Target, the addiction module toxin RelE from Chloroflexota (possibly one domain of it): MKIELQYRGQKFNIYAIINDDGRCPSIDFLEQVKQNDPASHKSLVNLYTRHADHGPIKNIRKSRLLRGNLLEFKSRQGDRILYFYLPAGKTILTNGFHKGVPAETEYRKAERMREQFLREGENV

Starting nanobody, numbered sequentially along the chain: QVQLVESGGGLVQPGRSLRLSCAASGYSIDFNRVAWYRQAPGKQRELVASIYLGDRTDYADSVKGRFTISRDNGKNTVYLQMNSLKPEDTAVYYCNVNSERYWGQGTQVTVSS

This is the structural model for those sequences.
Amino acid sequence: MKIELQYRGQKFNIYAIINDDGRCPSIDFLEQVKQNDPASHKSLVNLYTRHADHGPIKNIRKSRLLRGNLLEFKSRQGDRILYFYLPAGKTILTNGFHKGVPAETEYRKAERMREQFLREGENV
Amino acid sequence: QVQLVESGGGLVQPGRSLRLSCAASGYSIDFNRVAWYRQAPGKQRELVASIYLGDRTDYADSVKGRFTISRDNGKNTVYLQMNSLKPEDTAVYYCNVNSERYWGQGTQVTVSS
């Protein structure tokens, strides 16, 4: 499992998790959203670029701490991208989901990705 | 389905220029990282240039000042302008998106007298 830079900002750099099978759930989700709801896609991309350039989003309707180390960006349309922090100003995108999807499953996916990434860093 | 098609390679003399194109379908290049890699015979594939959202760019040290990555979002196409070509630039050039997941077929660049 690895991370790849997506956007370099003044305060944070945005990375996406790449799974061992080569899939990138966050980018795959953003492509899906772009096709189905371009305004929601733009909303999500603006949120993580604003976060990267200006620091954490203060409006809890747009970004918030969910639990532990897990946070979200939320579009006006209710689409979400989950993320966590790493040291040295890294914001790590994990997965996303649409409004109305049972969120707990997606939260656990993000937590497993974070745990695997950190565990692999300890063994190297 | 994601397809990447490189074009613009060829045989040129040292000091000349080439422009490579990567046309993408089934994948958006306007908000995603897009990269050019190259592989010379018997060598590992190496990163040449990347372009990110906001048109931020990164280059390998060996090509800085000579190569320029750019994109046309309307055509969903990424370019590599290669100036002042050297024999050391001889390689197959690949377009890449989604980390190591999607690759083009490659285009050969040969710089020789």
């Amino acid at each position: 499992m690895k991370i790849e830079l997506q956007y370099r900002g003044q305060k944070f750099n945005i990375y996406a998790i790449i799974n061992d099978d080569g899939r990138c759930p966050s980018i795959d989700f953003l492509e899906q959203v772009k096709q189905n709801d371009p305004a929601s896609h733009k909303s999500l991309v603006n949120l993580y670029t604003r976060h990267a350039d200006h620091g954490p989003i203060k409006n809890i309707r747009k970004s918030r701490l969910l639990r532990g180390n897990l946070l979200e960006f939320k579009s006006r349309q209710g689409d979400r991208i989950l993320y966590f922090y790493l040291p040295a100003g890294k914001t790590i995108l994990t997965n996303g989901f649409h409004k109305g999807v049972p969120a707990e499953t997606e939260y656990r996916k993000a937590e497993r990705m974070r745990e695997q990434f950190l565990r692999e860093g300890e063994n190297v | 389905q994601v397809q990447l098609v490189e074009s613009g390679g060829g045989l040129v003399q040292p000091g000349r220029s080439l422009r490579l194109s990567c046309a993408a379908s089934g994948y958006s290049i306007d908000f995603n990282r897009v990269a050019w890699y190259r592989q010379a015979p018997g060598k590992q594939r190496e990163l040449v240039a990347s372009i990110y959202l906001g048109d931020r760019t990164d280059y390998a040290d060996s090509v800085k000042g000579r190569f320029t990555i750019s994109r046309d979002n309307g055509k969903n196409t990424v370019y590599l302008q290669m100036n002042s070509l050297k024999p050391e630039d001889t390689a197959v050039y690949y377009c890449n998106v989604n980390s190591e997941r999607y690759w083009g077929q490659g285009t050969q660049v040969t710089v020789s007298s």

All structures and outcomes here are computed predictions, and none has been checked by experiment.

## Design 1

Q: The binder's Asn98, in CDR3, only grazes the target's Glu4, Ile18, Cys24 and Asp28. How does Asn98→Phe compare with the starting design, the first template?

A: It comes out behind in the prediction. The ring packs against the target's Cys24 and Ile27, and binder Arg56 gains a salt bridge to target Asp53. However, binder Tyr27 leaves target Ile27, and binder Arg101 loses its salt bridge to target Asp28. The ring may simply displace useful neighbors.

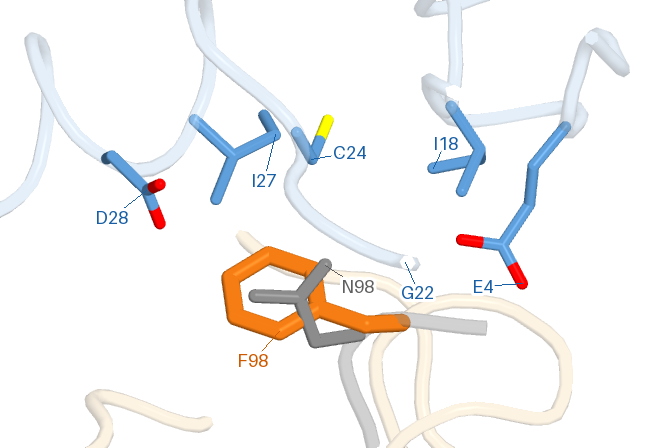
Asn98→Phe near target Cys24, Ile27 and Asp28, with the old side chain gray, the new one orange and target residues blue. Throughout, dashed lines are the polar contacts of just the one model drawn; some don't hold up in repeat predictions, and the text doesn't count them.

## Design 2

Q: In CDR2, the binder's Leu53 rests against the target's Tyr7 and Thr49. What does Leu53→Gly do?

A: The predicted effect is strongly negative, and no reliable complex emerges. Glycine probably leaves a hydrophobic patch uncovered and loosens the loop.

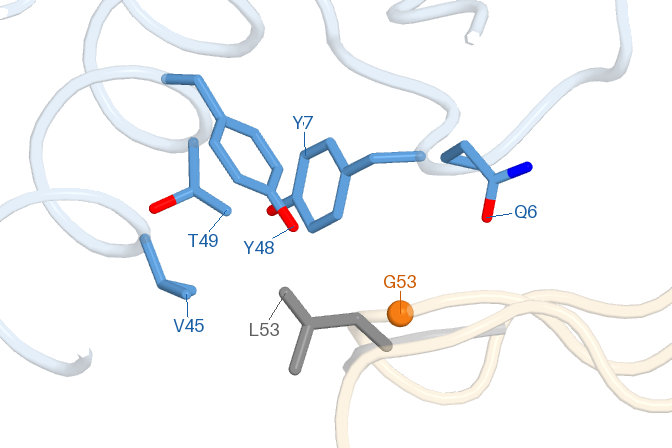
Leu53→Gly beside target Tyr7 and Thr49.

## Design 3

Q: The binder's Glu100, in CDR3, forms a salt bridge with the target's Lys2. How does Glu100→Arg fare?

A: It falls far behind, with no dependable placement on the target. A positive charge facing Lys2 likely turns attraction into repulsion.

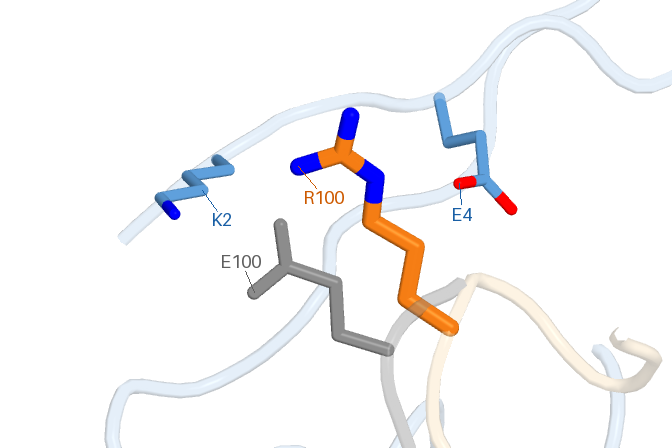
Glu100→Arg near target Lys2 and Glu4.

## Design 4

Q: The binder's Asn32, in CDR1, hydrogen-bonds to the target's Glu31. What follows from Asn32→Ile?

A: The mutation is predicted to be helpful, and this design becomes the template. Ile32 and binder Phe31 both gain contact with Ile27 on a target helix. Binder Tyr27 and the Arg33 backbone add hydrogen bonds to target Asp28 and Gln6, respectively, while binder Ser28 loses one to target Lys34. A hydrophobic cluster around Ile27 plausibly outweighs the lost polar contacts.

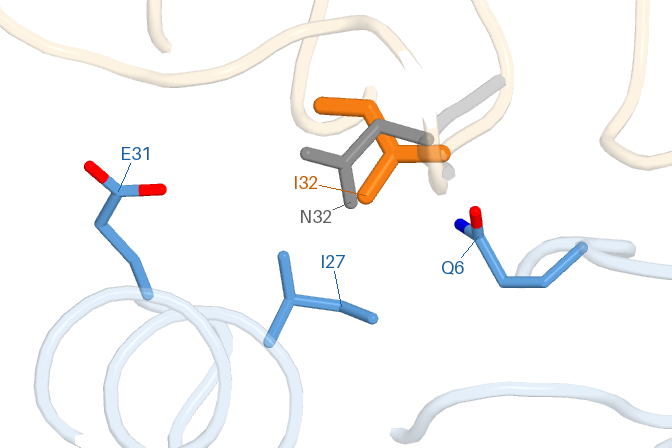
Asn32→Ile beside target Ile27 and Glu31.

## Design 5

Q: With Ile32 in place, binder Asn98 lightly brushes the target's Glu4, Gly22, Cys24, Ile27 and Asp28. What does Asn98→Phe do here?

A: The prediction is about level, so the template stays. The ring again meets target Cys24 and Ile27. Binder Tyr27 adds hydrogen bonds to the target backbone at Ile27 and Asp28, and binder Arg56 reaches target Tyr7. These contacts do not explain the lack of gain.

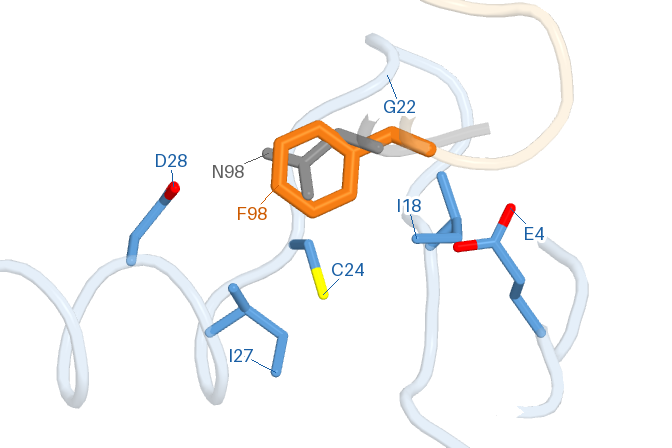
Asn98→Phe near target Cys24, Ile27 and Asp28.

## Design 6

Q: Binder Leu53 now leans on the target's Tyr7. How does Leu53→Gly fare on this template?

A: It is predicted to be very harmful. Gly53 makes a backbone hydrogen bond with target Gln6, and binder Arg33 settles against that residue too. Binder Phe31, though, shifts from the target's Ile27, Leu30 and Glu31 toward Val45. Leucine seems to help seat CDR1 as well as its own loop.

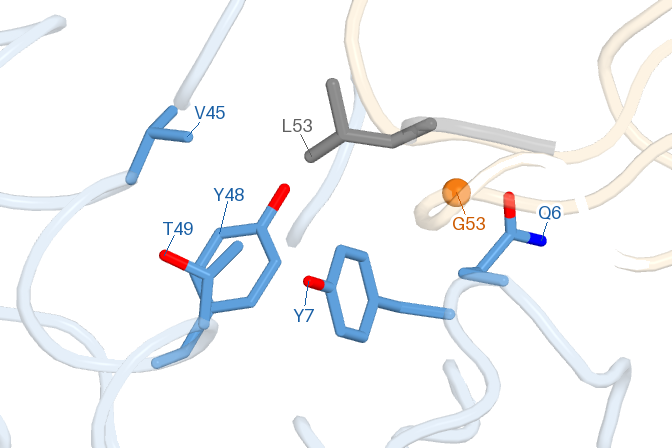
Leu53→Gly beside target Gln6, Tyr7 and Val45.

## Design 7

Q: The binder's Ser99, in CDR3, touches target Ile18 and makes a backbone hydrogen bond to target Glu4. What is the effect of Ser99→Trp?

A: This design comes out far behind, and its binding position is uncertain. Tryptophan is probably too large for a spot where the backbone runs so close to the target's strand.

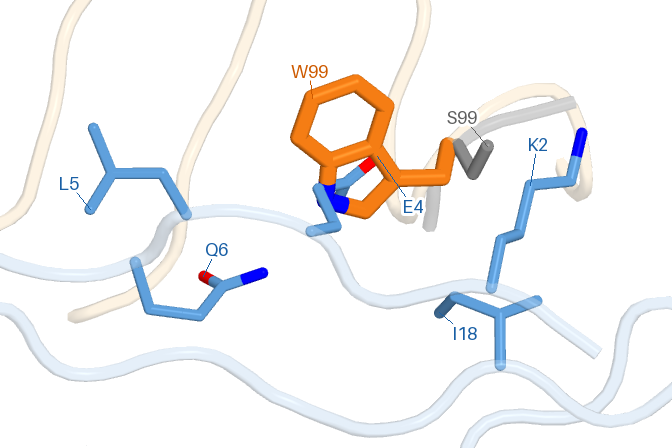
Ser99→Trp laid onto the template's pose, near target Glu4 and Ile18.

## Design 8

Q: The binder's Arg56, in CDR2, sits close to the target's Arg8. What does Arg56→Ser do?

A: It comes out ahead in the prediction and becomes the template, carrying Asn32→Ile + Arg56→Ser. Ser56 hydrogen-bonds to target Arg8, and binder Leu53 gains a backbone hydrogen bond with target Gln6. Removing the repulsion between two arginines likely lets CDR2 settle against the strand.

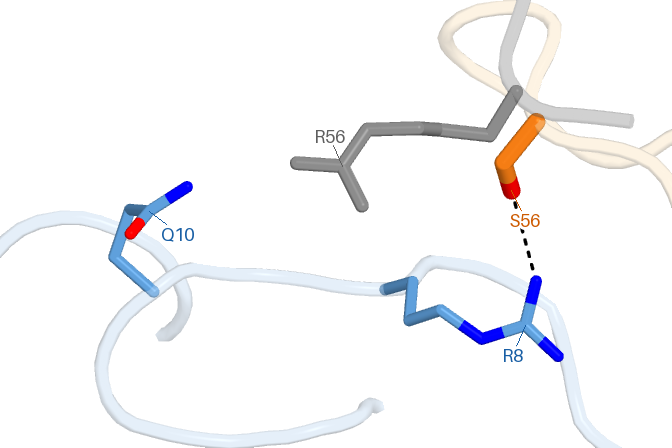
Arg56→Ser near target Arg8 and Gln10.

## Design 9

Q: The binder's Arg33, in CDR1, lies against target Glu4 in a salt bridge, and its backbone hydrogen-bonds to target Gln6. How does Arg33→Val fare?

A: The predicted effect is sharply negative, leaving no trustworthy arrangement of the pair. Short, nonpolar valine offers Glu4 no charged or polar partner, which is the likely cost.

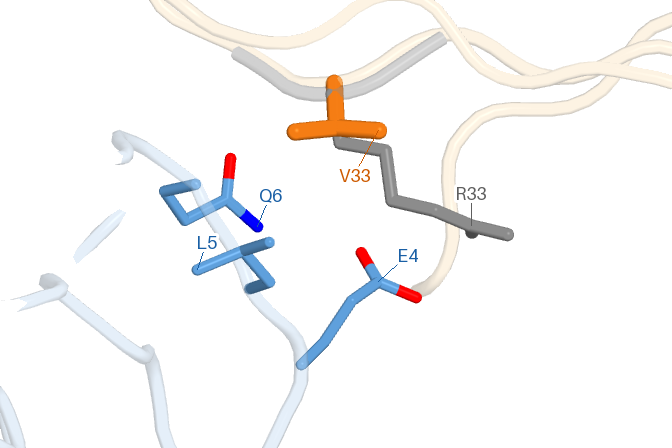
Arg33→Val laid onto the template's pose, near target Glu4 and Gln6.

## Design 10

Q: In the current template, binder Asn98 hydrogen-bonds to the target's Asp28. What comes of Asn98→Phe?

A: It is predicted to be harmless but no improvement, and is not kept. Phe98 contacts target Cys24 and Ile27, and binder Tyr27 again bonds to the target backbone. Meanwhile, binder Ser99 leaves target Ile18, and binder Glu100 and Arg101 lose their salt bridges. Gains and losses appear to cancel.

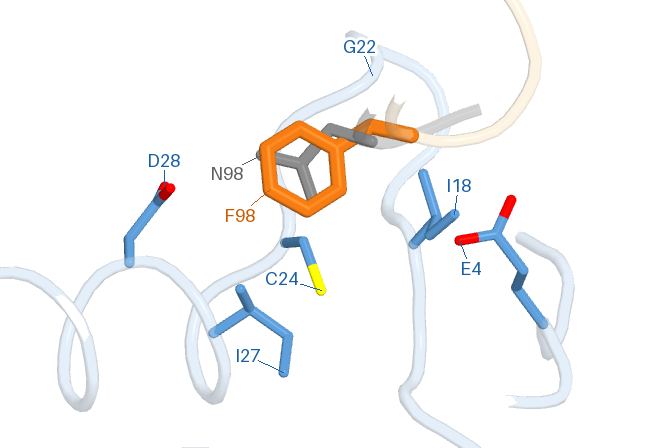
Asn98→Phe near target Ile18, Cys24, Ile27 and Asp28.

## Design 11

Q: The binder's Gly54, in CDR2, makes only faint contact with the target's Tyr7. What does Gly54→Trp do?

A: The prediction puts it far behind and cannot settle on a complex. There may be no room for the ring, or the loop may need a backbone shape that glycine allows.

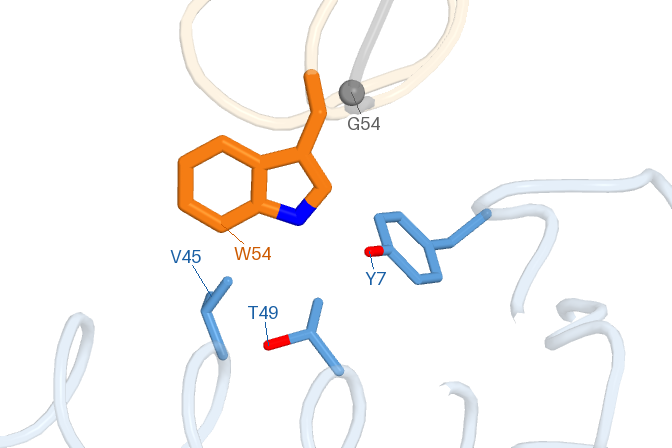
Gly54→Trp near target Tyr7, Val45 and Thr49.

## Design 12

Q: The binder's Tyr52, in CDR2, lies across the target's Leu5 and Gln6. How does Tyr52→His compare?

A: A large negative effect is predicted. His52 keeps only the Leu5 contact. Elsewhere, binder Tyr27 leaves target Ile27, binder Ser28 loses a hydrogen bond to target Glu31, and the binder's Ser99 backbone loses one to target Glu4. The smaller, more polar ring seems to support the whole interface less well.

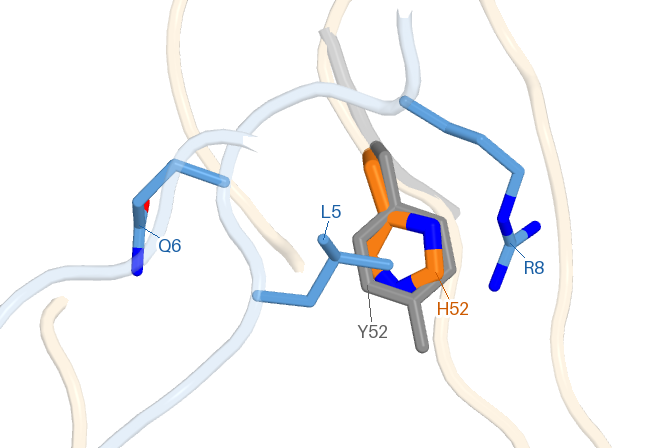
Tyr52→His beside target Leu5 and Gln6.

## Design 13

Q: Binder Glu100 still pairs with the target's Lys2. What is the effect of Glu100→Gln?

A: The predicted effect is roughly neutral, and the template is unchanged. Gln100 finds no lasting partner, and binder Ser28 loses a hydrogen bond to target Glu31. The salt bridge thus looks dispensable, suggesting that arginine's problem here was its positive charge or size.

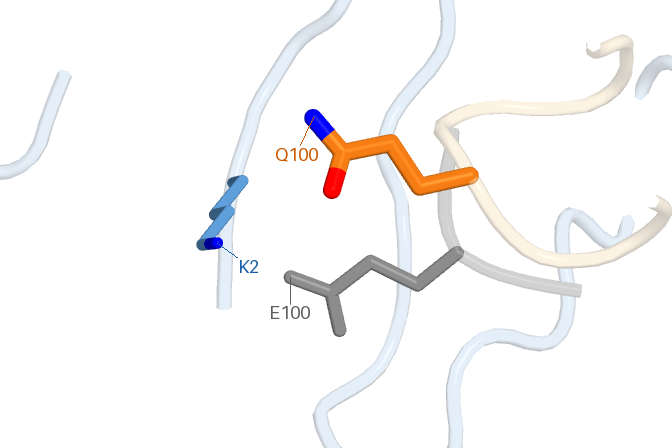
Glu100→Gln near target Lys2.

## Design 14

Q: Binder Tyr52 covers the target's Leu5 and Gln6. What happens with Tyr52→Arg?

A: It is predicted to be severely harmful, with no convincing fit to the target. Like histidine, arginine probably cannot replace tyrosine's broad packing surface, and its charge may also be repelled by target Arg8.

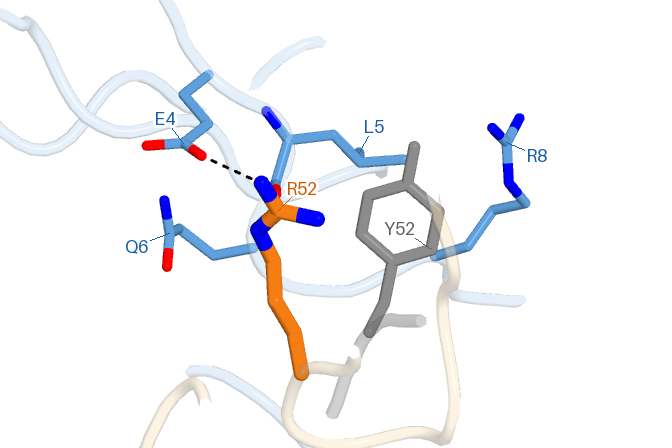
Tyr52→Arg near target Leu5, Gln6 and Arg8.

## Design 15

Q: Binder Ile32 sits against the target's Ile27. What does the reversal Ile32→Asn do with Ser56 present?

A: It comes out about even, and the template keeps Ile32. Asn32 regains its hydrogen bond to target Glu31, as does binder Ser28 to target Lys34. Binder Tyr27 and Phe31 leave target Ile27, and Tyr27 loses its bond to target Asp28. The polar and hydrophobic arrangements seem comparable here, so isoleucine's earlier advantage may depend on context.

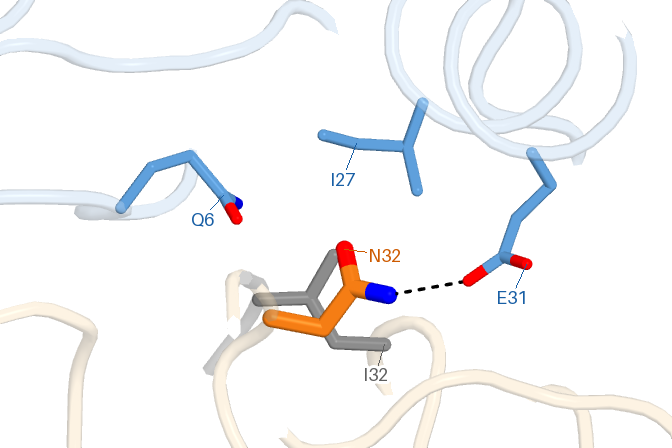
Ile32→Asn beside target Ile27 and Glu31.

## Design 16

Q: The binder's Phe31, in CDR1, nestles among the target's Ile27, Leu30, Glu31 and His41. How does Phe31→Arg fare?

A: It lands far behind in the prediction, without a well-defined binding mode. Despite the nearby Glu31, this partly hydrophobic site probably suits a ring much better than a charge.

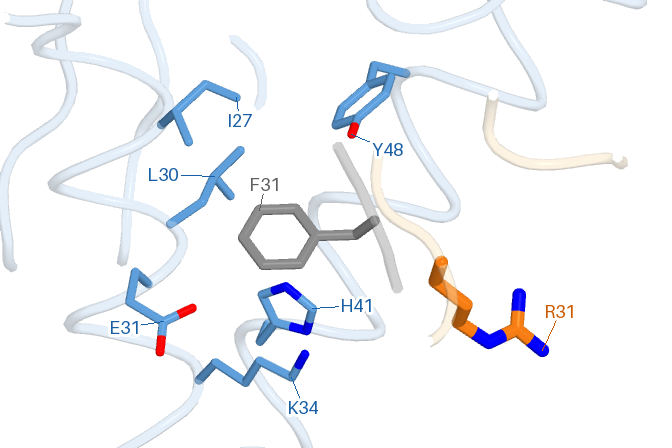
Phe31→Arg among target Ile27, Leu30, Glu31 and His41.

## Design 17

Q: Binder Arg33 forms a salt bridge with target Glu4 and a backbone hydrogen bond with target Gln6. What does Arg33→Thr do?

A: The predicted effect is negative, so it is not kept. Thr33 still touches Glu4, keeps the Gln6 bond and adds a hydrogen bond to the target's Leu5 backbone. The salt bridge is gone, binder Tyr52 leaves Gln6, and binder Ser99 loses a hydrogen bond to Glu4. The hydroxyl may explain why threonine costs less than valine, though neither replaces the charge.

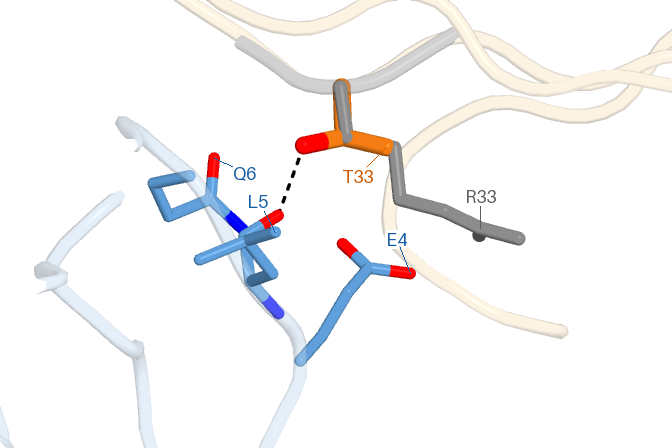
Arg33→Thr beside target Glu4, Leu5 and Gln6.

## The final design

The best design is Design 8, Asn32→Ile + Arg56→Ser, which comes out far ahead of the start and has a confidently predicted interface.

Final sequence: QVQLVESGGGLVQPGRSLRLSCAASGYSIDFIRVAWYRQAPGKQRELVASIYLGDSTDYADSVKGRFTISRDNGKNTVYLQMNSLKPEDTAVYYCNVNSERYWGQGTQVTVSS

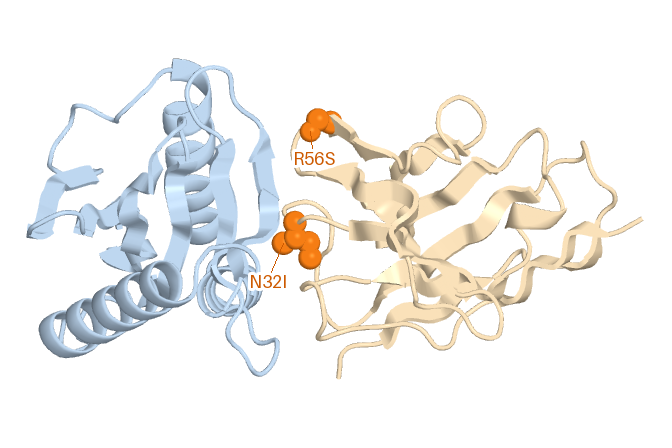
The final complex, with the target pale blue, the binder pale orange and the side chains that differ from the start as orange spheres.

## What this target wants

The predictions favor a binder that grips both the target's strand from Glu4 to Arg8 and its helix around Ile27. Along the strand, they favor binder Arg33 opposite Glu4, a broad aromatic ring at 52 and a hydrophobic leucine at 53. They also favor a small, neutral, polar side chain at 56 facing Arg8. On the helix, binder Phe31 appears central, while position 32 accepts isoleucine or asparagine once Ser56 is present.

The predictions argue against tryptophan at binder positions 54 and 99, and against arginine at 31, 52, 56 and 100, although 100 need not be acidic. Shortening the side chains at 33, 52 or 53 is also disfavored, and phenylalanine at 98 brings new contacts but no predicted benefit.